# Editing a minibinder against Tripartite motif containing 2

The starting design is a 64-residue helical minibinder that rests its second and third helices, and the loop between them, against Tripartite motif containing 2 from Boreoeutheria. The target sequence may cover only one domain of the protein. All structures and binding effects described here are computed, not measured.

Target: SKKKGLSAEEKRTRMMEIFFETKDVFQLKDMEKIAPKEKGITAMSVKDVLQSLVDDGMVDCERIGTSNYYWAFPSKALHVRKRKVEVLESQLSEGNQKYANLQKNIEKAKIGRHETVKQIK

Starting design: MENLIEETYDLIEELAEEKGGSDEEIMDLVIDMKDYLQYIKENDKEYSEILAKIIYKRVLELLQ

Folding the sequences together gives this model.
Amino acid sequence: SKKKGLSAEEKRTRMMEIFFETKDVFQLKDMEKIAPKEKGITAMSVKDVLQSLVDDGMVDCERIGTSNYYWAFPSKALHVRKRKVEVLESQLSEGNQKYANLQKNIEKAKIGRHETVKQIK
Amino acid sequence: MENLIEETYDLIEELAEEKGGSDEEIMDLVIDMKDYLQYIKENDKEYSEILAKIIYKRVLELLQ
């Protein structure tokens, strides 16, 4: 049951856990029964969360006959997530380097340069 | 089903030989596919035939 509304990212993470734990394929109706029980994802959210994972390439979808089937290969989902983390870490590293350089310049200015000379000249 | 599984396994080995050495992501996927096929052989899950067909199709796509 719902508690304060799981974040979209929390729902996505919990849904991936279902795929990884079961190593199975599901129809949407199956996931609408399992996700609320196992991971607290409201049935109303399941379709949208599942679709977002498909759009990101973490879950695969295939139509067979008249039904859509969903599954996830753990390595593929992991590679997608690793790439996202690598991009974010690179962006953070660049930001930290810029911040460190600015702090270093500020420290140099404070330590070595600023003596107020009160001589009126 | 057993013929499909055997044929799929042969295709997975072909994929591993053709692309697995030069593409780490493909080799990881080969391992996943073999794990799923082994699980199907050892268990009779509700969607076992569907999963086997899905893996077969995916291997053919990757061999392209």

In binder helix 2, Leu29, Asp32, Met33 and Tyr36 gather around target Phe73, while Glu25 reaches target His79. The binder's loop places Lys45 by target Thr22 and Asp24, and Tyr47 by target Val25, Asp30 and Tyr69. Helix 3 lays Ile50 and Ile54 on a strand surface formed by target Ile64, Tyr69 and Trp71.

Each mutant carries edits to the binder and is compared with the baseline, the best design up to that point.

## Glu25Gln

If Glu25Gln is engineered into the binder, the target is predicted to hold it about as tightly. Glutamine rests on target His79 just as glutamate does, suggesting that this contact needs no negative charge. The starting design remains the baseline.

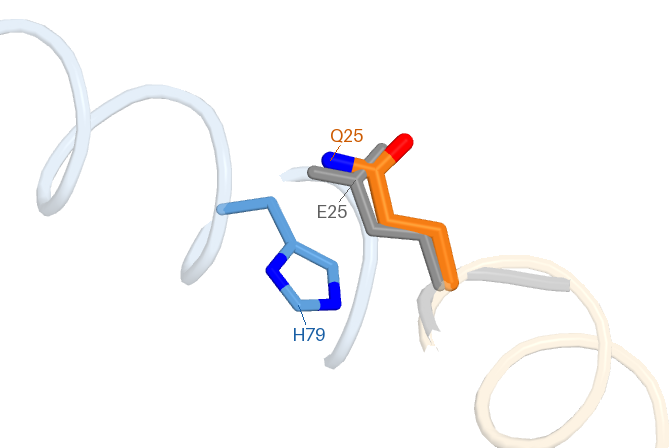
Glu25Gln beside target His79, with the old side chain gray, the new one orange and the target blue. The close-ups each come from a single predicted structure, whose polar contacts are dashed; a bond that most other predictions lack is treated as absent in the text.

## Leu60Lys

Against the baseline, Leu60Lys is predicted to leave binding essentially unchanged. Neither side chain at this helix 3 position keeps in touch with the target. Binder Tyr47 picks up target Gln27, to no evident benefit, and the edit is dropped.

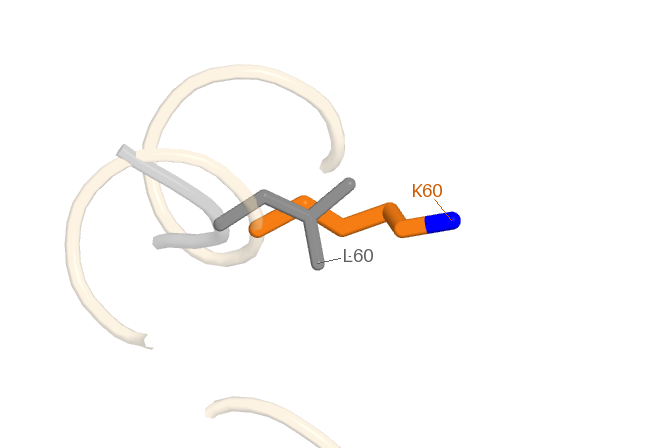
Leu60Lys, with no target residue near enough to draw.

## Tyr36Asp and Lys57Arg

The complex with the Tyr36Asp and Lys57Arg mutant is predicted to be far weaker than the baseline complex, and its geometry is uncertain. In the baseline, binder Tyr36 lies against target Lys23, Phe73 and Pro74 and hydrogen-bonds to the backbone of target Ala72, while binder Lys57 forms a salt bridge with target Glu62. Arginine preserves that positive charge, so the lost ring is the likelier cause, though the pair cannot establish it.

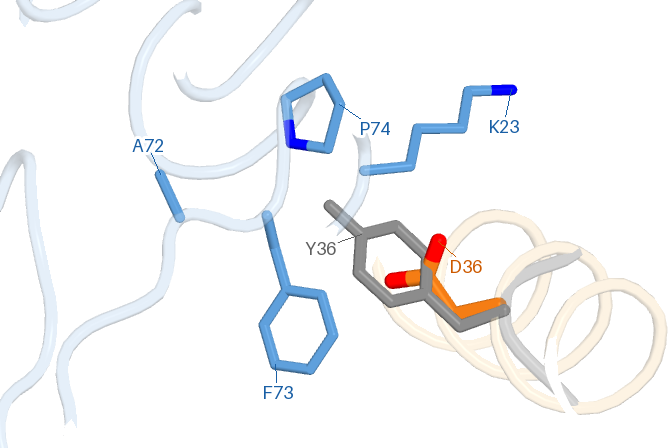
Tyr36Asp laid onto the baseline pose, with target Lys23, Ala72, Phe73 and Pro74.

## Ile54Tyr and Arg58Lys

When introduced together, Ile54Tyr and Arg58Lys are predicted to impair binding. The mutant has no reliable placement on the target. Binder Ile54 normally sits against target Ile64 and Trp71, where a tyrosine may be too bulky. Lysine at binder position 58 retains the positive charge that lies near target Lys76. Neither edit is kept.

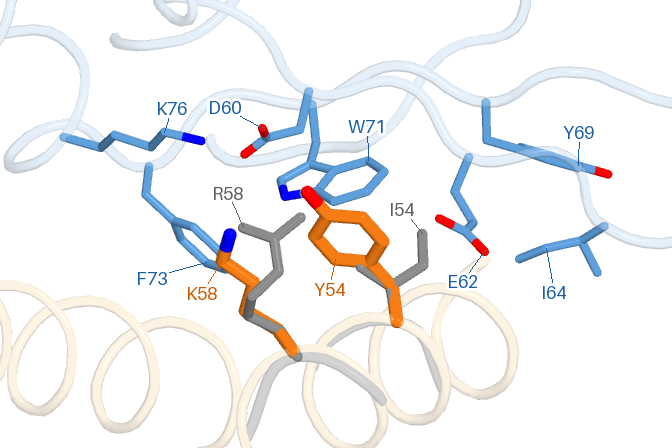
Ile54Tyr and Arg58Lys laid onto the baseline pose, with target residues including Ile64, Trp71 and Lys76.

## Met33Tyr

The Met33Tyr mutant is expected to bind about as well as the baseline. Tyrosine takes over methionine's contact with target Phe73, which gains binder Ile55 as a neighbor and loses binder Leu29. This looks like an even trade in nonpolar packing, and the baseline stands.

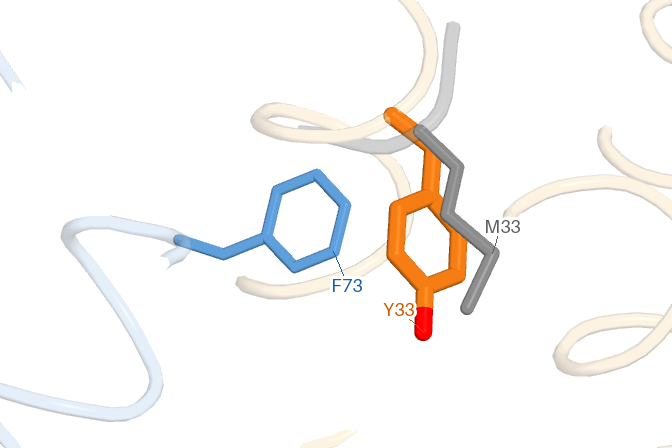
Met33Tyr beside target Phe73.

## Tyr36Asp

Tyr36Asp alone is flagged as probably far looser than the baseline, with no dependable bound arrangement. This edit is therefore enough for a large predicted loss without Lys57Arg. A short, charged aspartate presumably can neither cover target Phe73 and Pro74 nor reach the target backbone at Ala72 as tyrosine does.

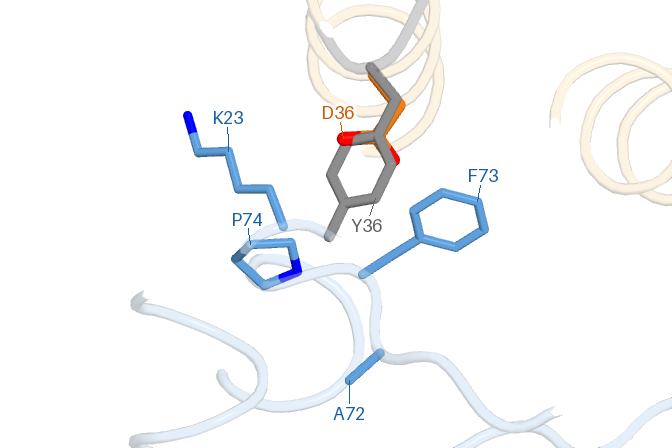
Tyr36Asp overlaid on the baseline pose, among target Lys23, Ala72, Phe73 and Pro74.

## Glu25Tyr and Leu29Glu

With Glu25Tyr and Leu29Glu built in, the binder is predicted to be an equally tight partner for the target. Binder Tyr25 still leans on target His79, whereas binder Glu29 gives up target Phe73 and only grazes target Ser75. Binder Arg58 no longer sits close to target Lys76, and binder Tyr47 gains target Gln27. Either both edited positions are permissive or these changes cancel. The pair is not adopted.

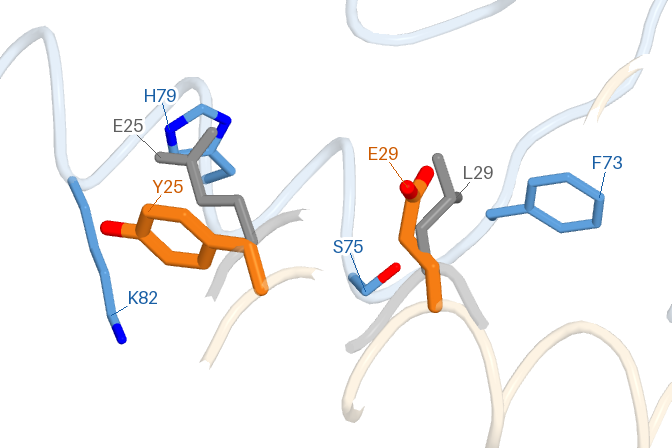
Glu25Tyr and Leu29Glu with target Phe73, Ser75, His79 and Lys82.

## Glu2Asp and Tyr36Asp

Against the baseline, Glu2Asp with Tyr36Asp is predicted to make a much poorer binder, whose position on the target is unresolved. Binder Glu2 lies in helix 1, without lasting target contact. Tyr36Asp already gives this result alone, and the conservative second edit does not rescue it.

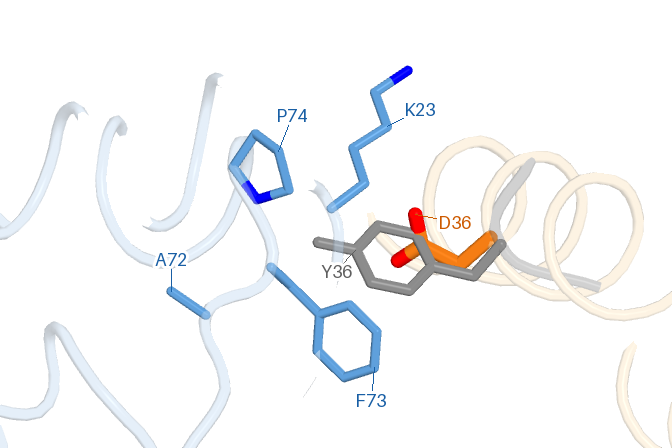
Tyr36Asp superimposed on the baseline pose, near target Lys23, Ala72, Phe73 and Pro74.

## Ile54Phe and Arg58Glu

The complex with the Ile54Phe and Arg58Glu mutant is computed to be less tight than the baseline complex, and no trustworthy pose emerges. Glutamate at binder position 58 should in principle suit nearby target Lys76. Suspicion thus falls on another aromatic ring facing target Ile64 and Trp71, although that edit is not isolated. Both edits are set aside.

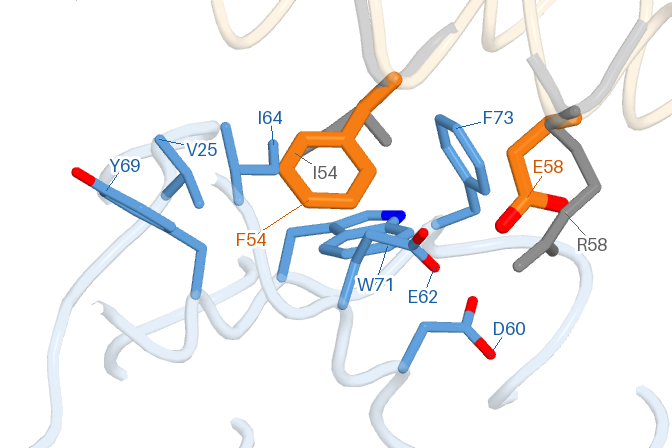
Ile54Phe and Arg58Glu laid onto the baseline pose, with target residues including Ile64, Trp71 and Phe73.

## Tyr39Glu and Asp44Asn

When introduced into the binder, Tyr39Glu and Asp44Asn are predicted to improve binding greatly. In helix 2, binder Tyr39 has no consistent target contact, but Glu39 settles against target Lys23, an oppositely charged neighbor. Binder loop position 44 has no steady partner before or after. Nearby, binder Tyr47 adds packing against target Phe26 and Gln27 and a hydrogen bond to the latter.

Better charge matching and a better seated loop could both contribute, and neither edit can be credited alone. Both are carried forward in the new baseline.

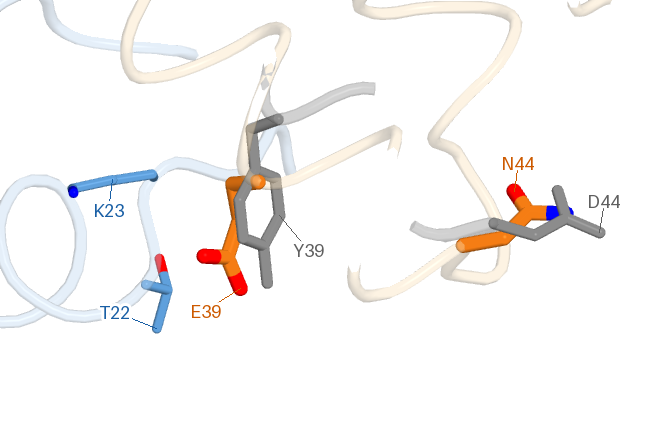
Tyr39Glu and Asp44Asn with target Thr22 and Lys23.

## Asp35Lys and Ile50Glu

The Asp35Lys and Ile50Glu mutant is predicted to bind far worse. Binder Asp35 only brushes target Lys23, while Lys35 lies against it, bringing like charges together. Binder Ile50 rests on target Tyr69, and Glu50 puts a carboxylate against both that ring and target Ile64. Either mismatch could explain the loss despite the added contacts, and the pair is discarded.

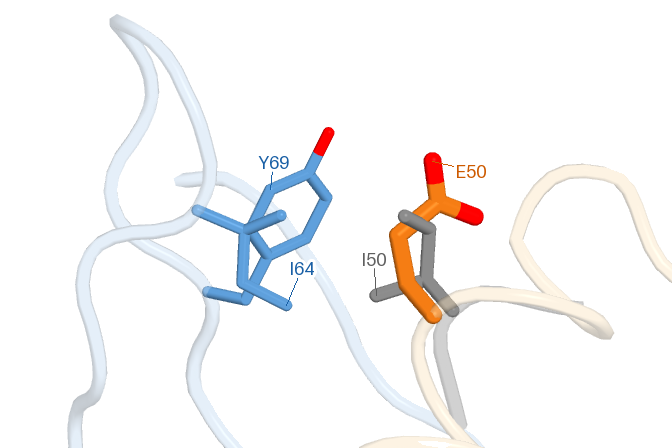
Ile50Glu beside target Ile64 and Tyr69.

## Asp28Thr and Lys57His

Asp28Thr with Lys57His is flagged as probably looser than the baseline. Binder Asp28 hydrogen-bonds to target His79, whereas threonine only skims target Ser75. Histidine at binder position 57 loses the salt bridge to target Glu62. Binder Glu25 gains a hydrogen bond to target His79, but binder Tyr47 loses its bond to target Gln27. The cost cannot be assigned to one edit, and neither is retained.

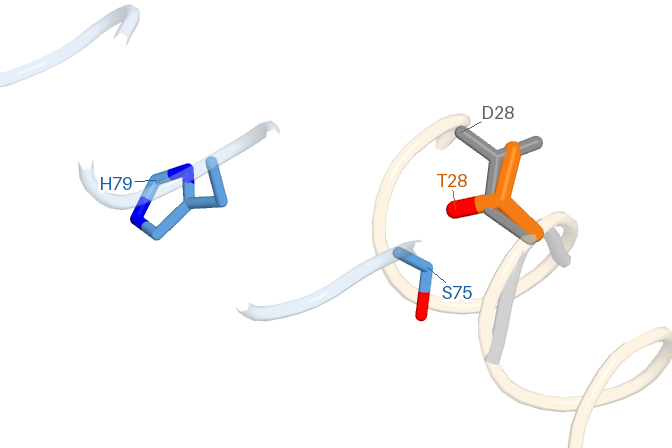
Asp28Thr near target Ser75 and His79.

## Lys45Phe

If Lys45Phe is engineered into the binder, the target is expected to find it a far looser partner. This loop lysine hydrogen-bonds to the backbone of target Thr22 and forms a salt bridge with target Asp24. Phenylalanine can do neither and merely lies against the aspartate, so the spot appears to need a charged donor. Binder Tyr36 also loses target Pro74, and binder Leu51 loses target Asp24.

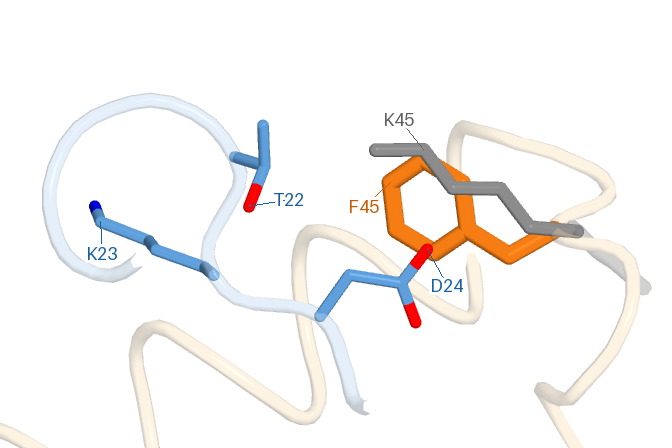
Lys45Phe with target Thr22, Lys23 and Asp24.

## Glu39Gln and Leu51Asn

Against the baseline, Glu39Gln with Leu51Asn is predicted to leave a much poorer binder. Binder Gln39 still meets target Lys23, but without a complementary charge. In helix 3, binder Leu51 covers target Asp24 and Val25; asparagine hydrogen-bonds to the former and offers the latter a more polar neighbor. Binder Tyr47 also loses target Phe26 and its hydrogen bond to target Gln27. The new bond apparently cannot offset these changes, and either edit may be responsible.

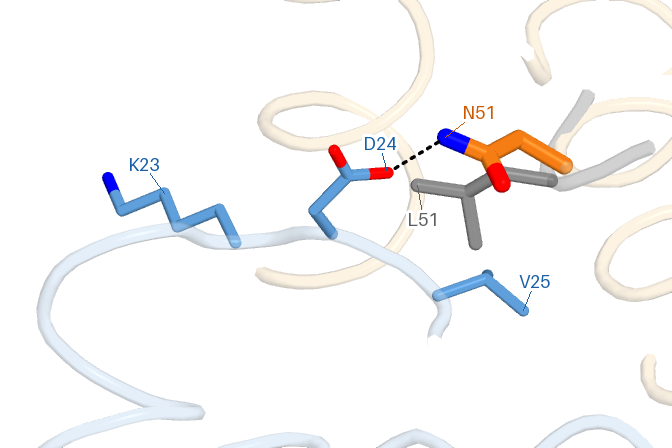
Leu51Asn with target Lys23, Asp24 and Val25.

## Glu39Arg and Ile54Met

The complex with the Glu39Arg and Ile54Met mutant is predicted to be much less tight, with no well-defined pose. Arginine at binder position 39 would face the like charge of target Lys23, and a longer, flexible methionine may fit target Ile64 and Trp71 less well than isoleucine. The effects are not separated, and the baseline stays.

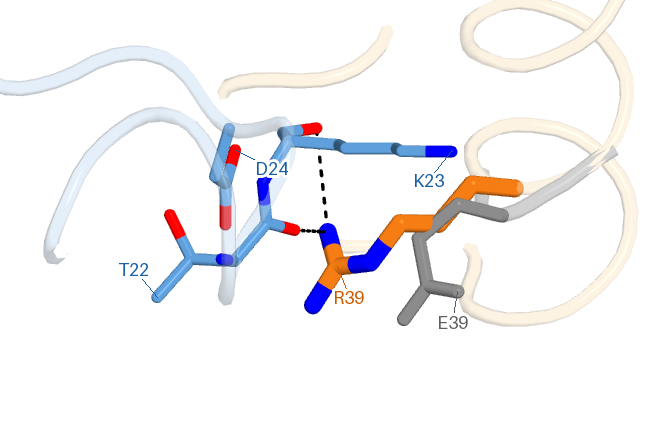
Glu39Arg near target Thr22, Lys23 and Asp24.

## Arg58Glu

When introduced alone, Arg58Glu is predicted to improve binding. Binder Arg58 has no stable contact in this baseline, whereas glutamate forms a salt bridge with target Lys76, which seems to outweigh the nearby negative charge of target Asp60. Binder Tyr36 adds packing on target Ala72, and binder Ile55 on target Phe73.

The edit joins the baseline. It also points to Ile54Phe as the problem in the earlier pairing, although that mutant had a different background.

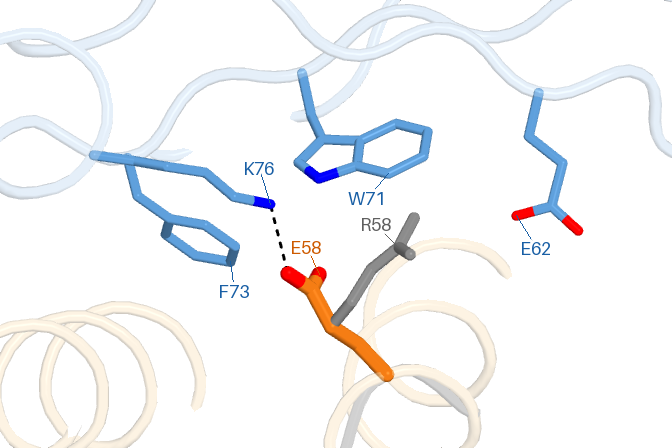
Arg58Glu with target Glu62, Trp71, Phe73 and Lys76.

## Asp32Lys

The Asp32Lys mutant is predicted to bind far worse, and its placement becomes unreliable. Binder Asp32 nestles against target Phe73 and Pro74 and hydrogen-bonds to both the backbone and side chain of target Ser75. A compact carboxylate suits this spot at the start of a target helix. Lysine is longer, positive and unable to accept those bonds with its side chain, which plausibly explains the loss.

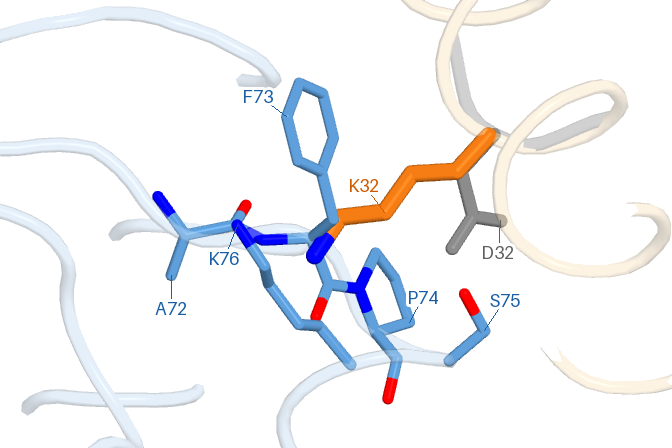
Asp32Lys laid onto the baseline pose, with target residues including Phe73, Pro74 and Ser75.

## Tyr47Ile and Glu58Pro

Tyr47Ile with Glu58Pro is flagged as probably far looser than the baseline, without a convincing docked arrangement. Binder Tyr47 touches target Val25, Phe26, Gln27, Asp30 and Tyr69, hydrogen-bonding to the glutamine and aspartate. Isoleucine lacks its reach and hydroxyl. Proline removes the bridge to target Lys76 and may distort binder helix 3, so either edit could be costly.

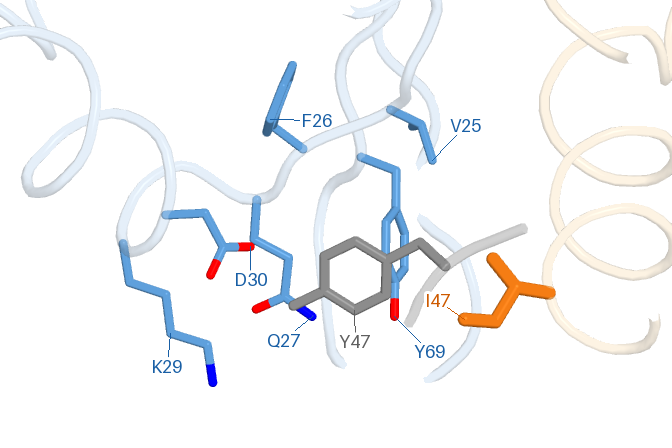
Tyr47Ile laid onto the baseline pose, with target residues including Val25, Gln27, Asp30 and Tyr69.

## Ile54Leu and Lys57Ala

With Ile54Leu and Lys57Ala built in, the target is predicted to hold the binder about as tightly. Binder Leu54 keeps target Ile64 and Trp71 and adds target Glu62, while binder Leu51 gains target Trp71. Alanine gives up the salt bridge to target Glu62. That bridge appears dispensable, unless the extra packing compensates, so its loss may not explain the Asp28Thr and Lys57His result. The baseline is unchanged.

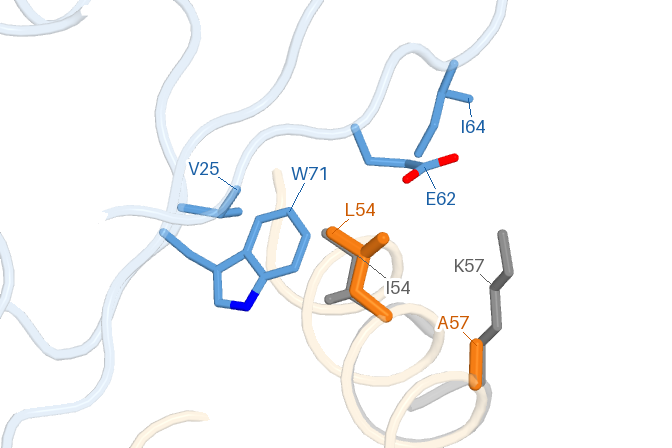
Ile54Leu and Lys57Ala with target Val25, Glu62, Ile64 and Trp71.

## The final design

The best design carries Tyr39Glu, Asp44Asn and Arg58Glu. It is predicted to bind far better than the starting design, with a confidently modelled interface.

Final design: MENLIEETYDLIEELAEEKGGSDEEIMDLVIDMKDYLQEIKENNKEYSEILAKIIYKEVLELLQ

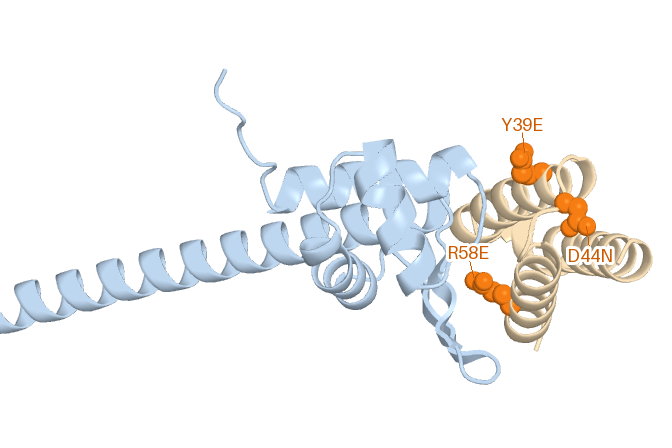
The whole final complex, with the target pale blue, the binder pale orange and the side chains that differ from the start as orange spheres.

## What this target wants from a binder

The predictions most clearly favor three binder residues, each tested by a single edit: Asp32 to accept hydrogen bonds from target Ser75, Tyr36 to cover target Phe73 and Pro74, and Lys45 to bond to the backbone of target Thr22 near Asp24. They also favor glutamate at binder position 58, opposite target Lys76.

On the weaker evidence of paired edits, they favor binder Glu39 by target Lys23, together with Asn44, as well as Tyr47 in the loop and Asp28 by target His79. Helix 3 appears to need aliphatic side chains at positions 50, 51 and 54, with isoleucine or leucine at 54. Binder positions 25, 29, 33 and 60 tolerate the replacements tried, as does 57 with alanine alongside Leu54.

The predictions argue against lysine at binder position 32, aspartate at 36 and phenylalanine at 45. More tentatively, they disfavor positive charge facing target Lys23, polar side chains at binder positions 50 and 51, aromatic rings at 54 and proline within helix 3.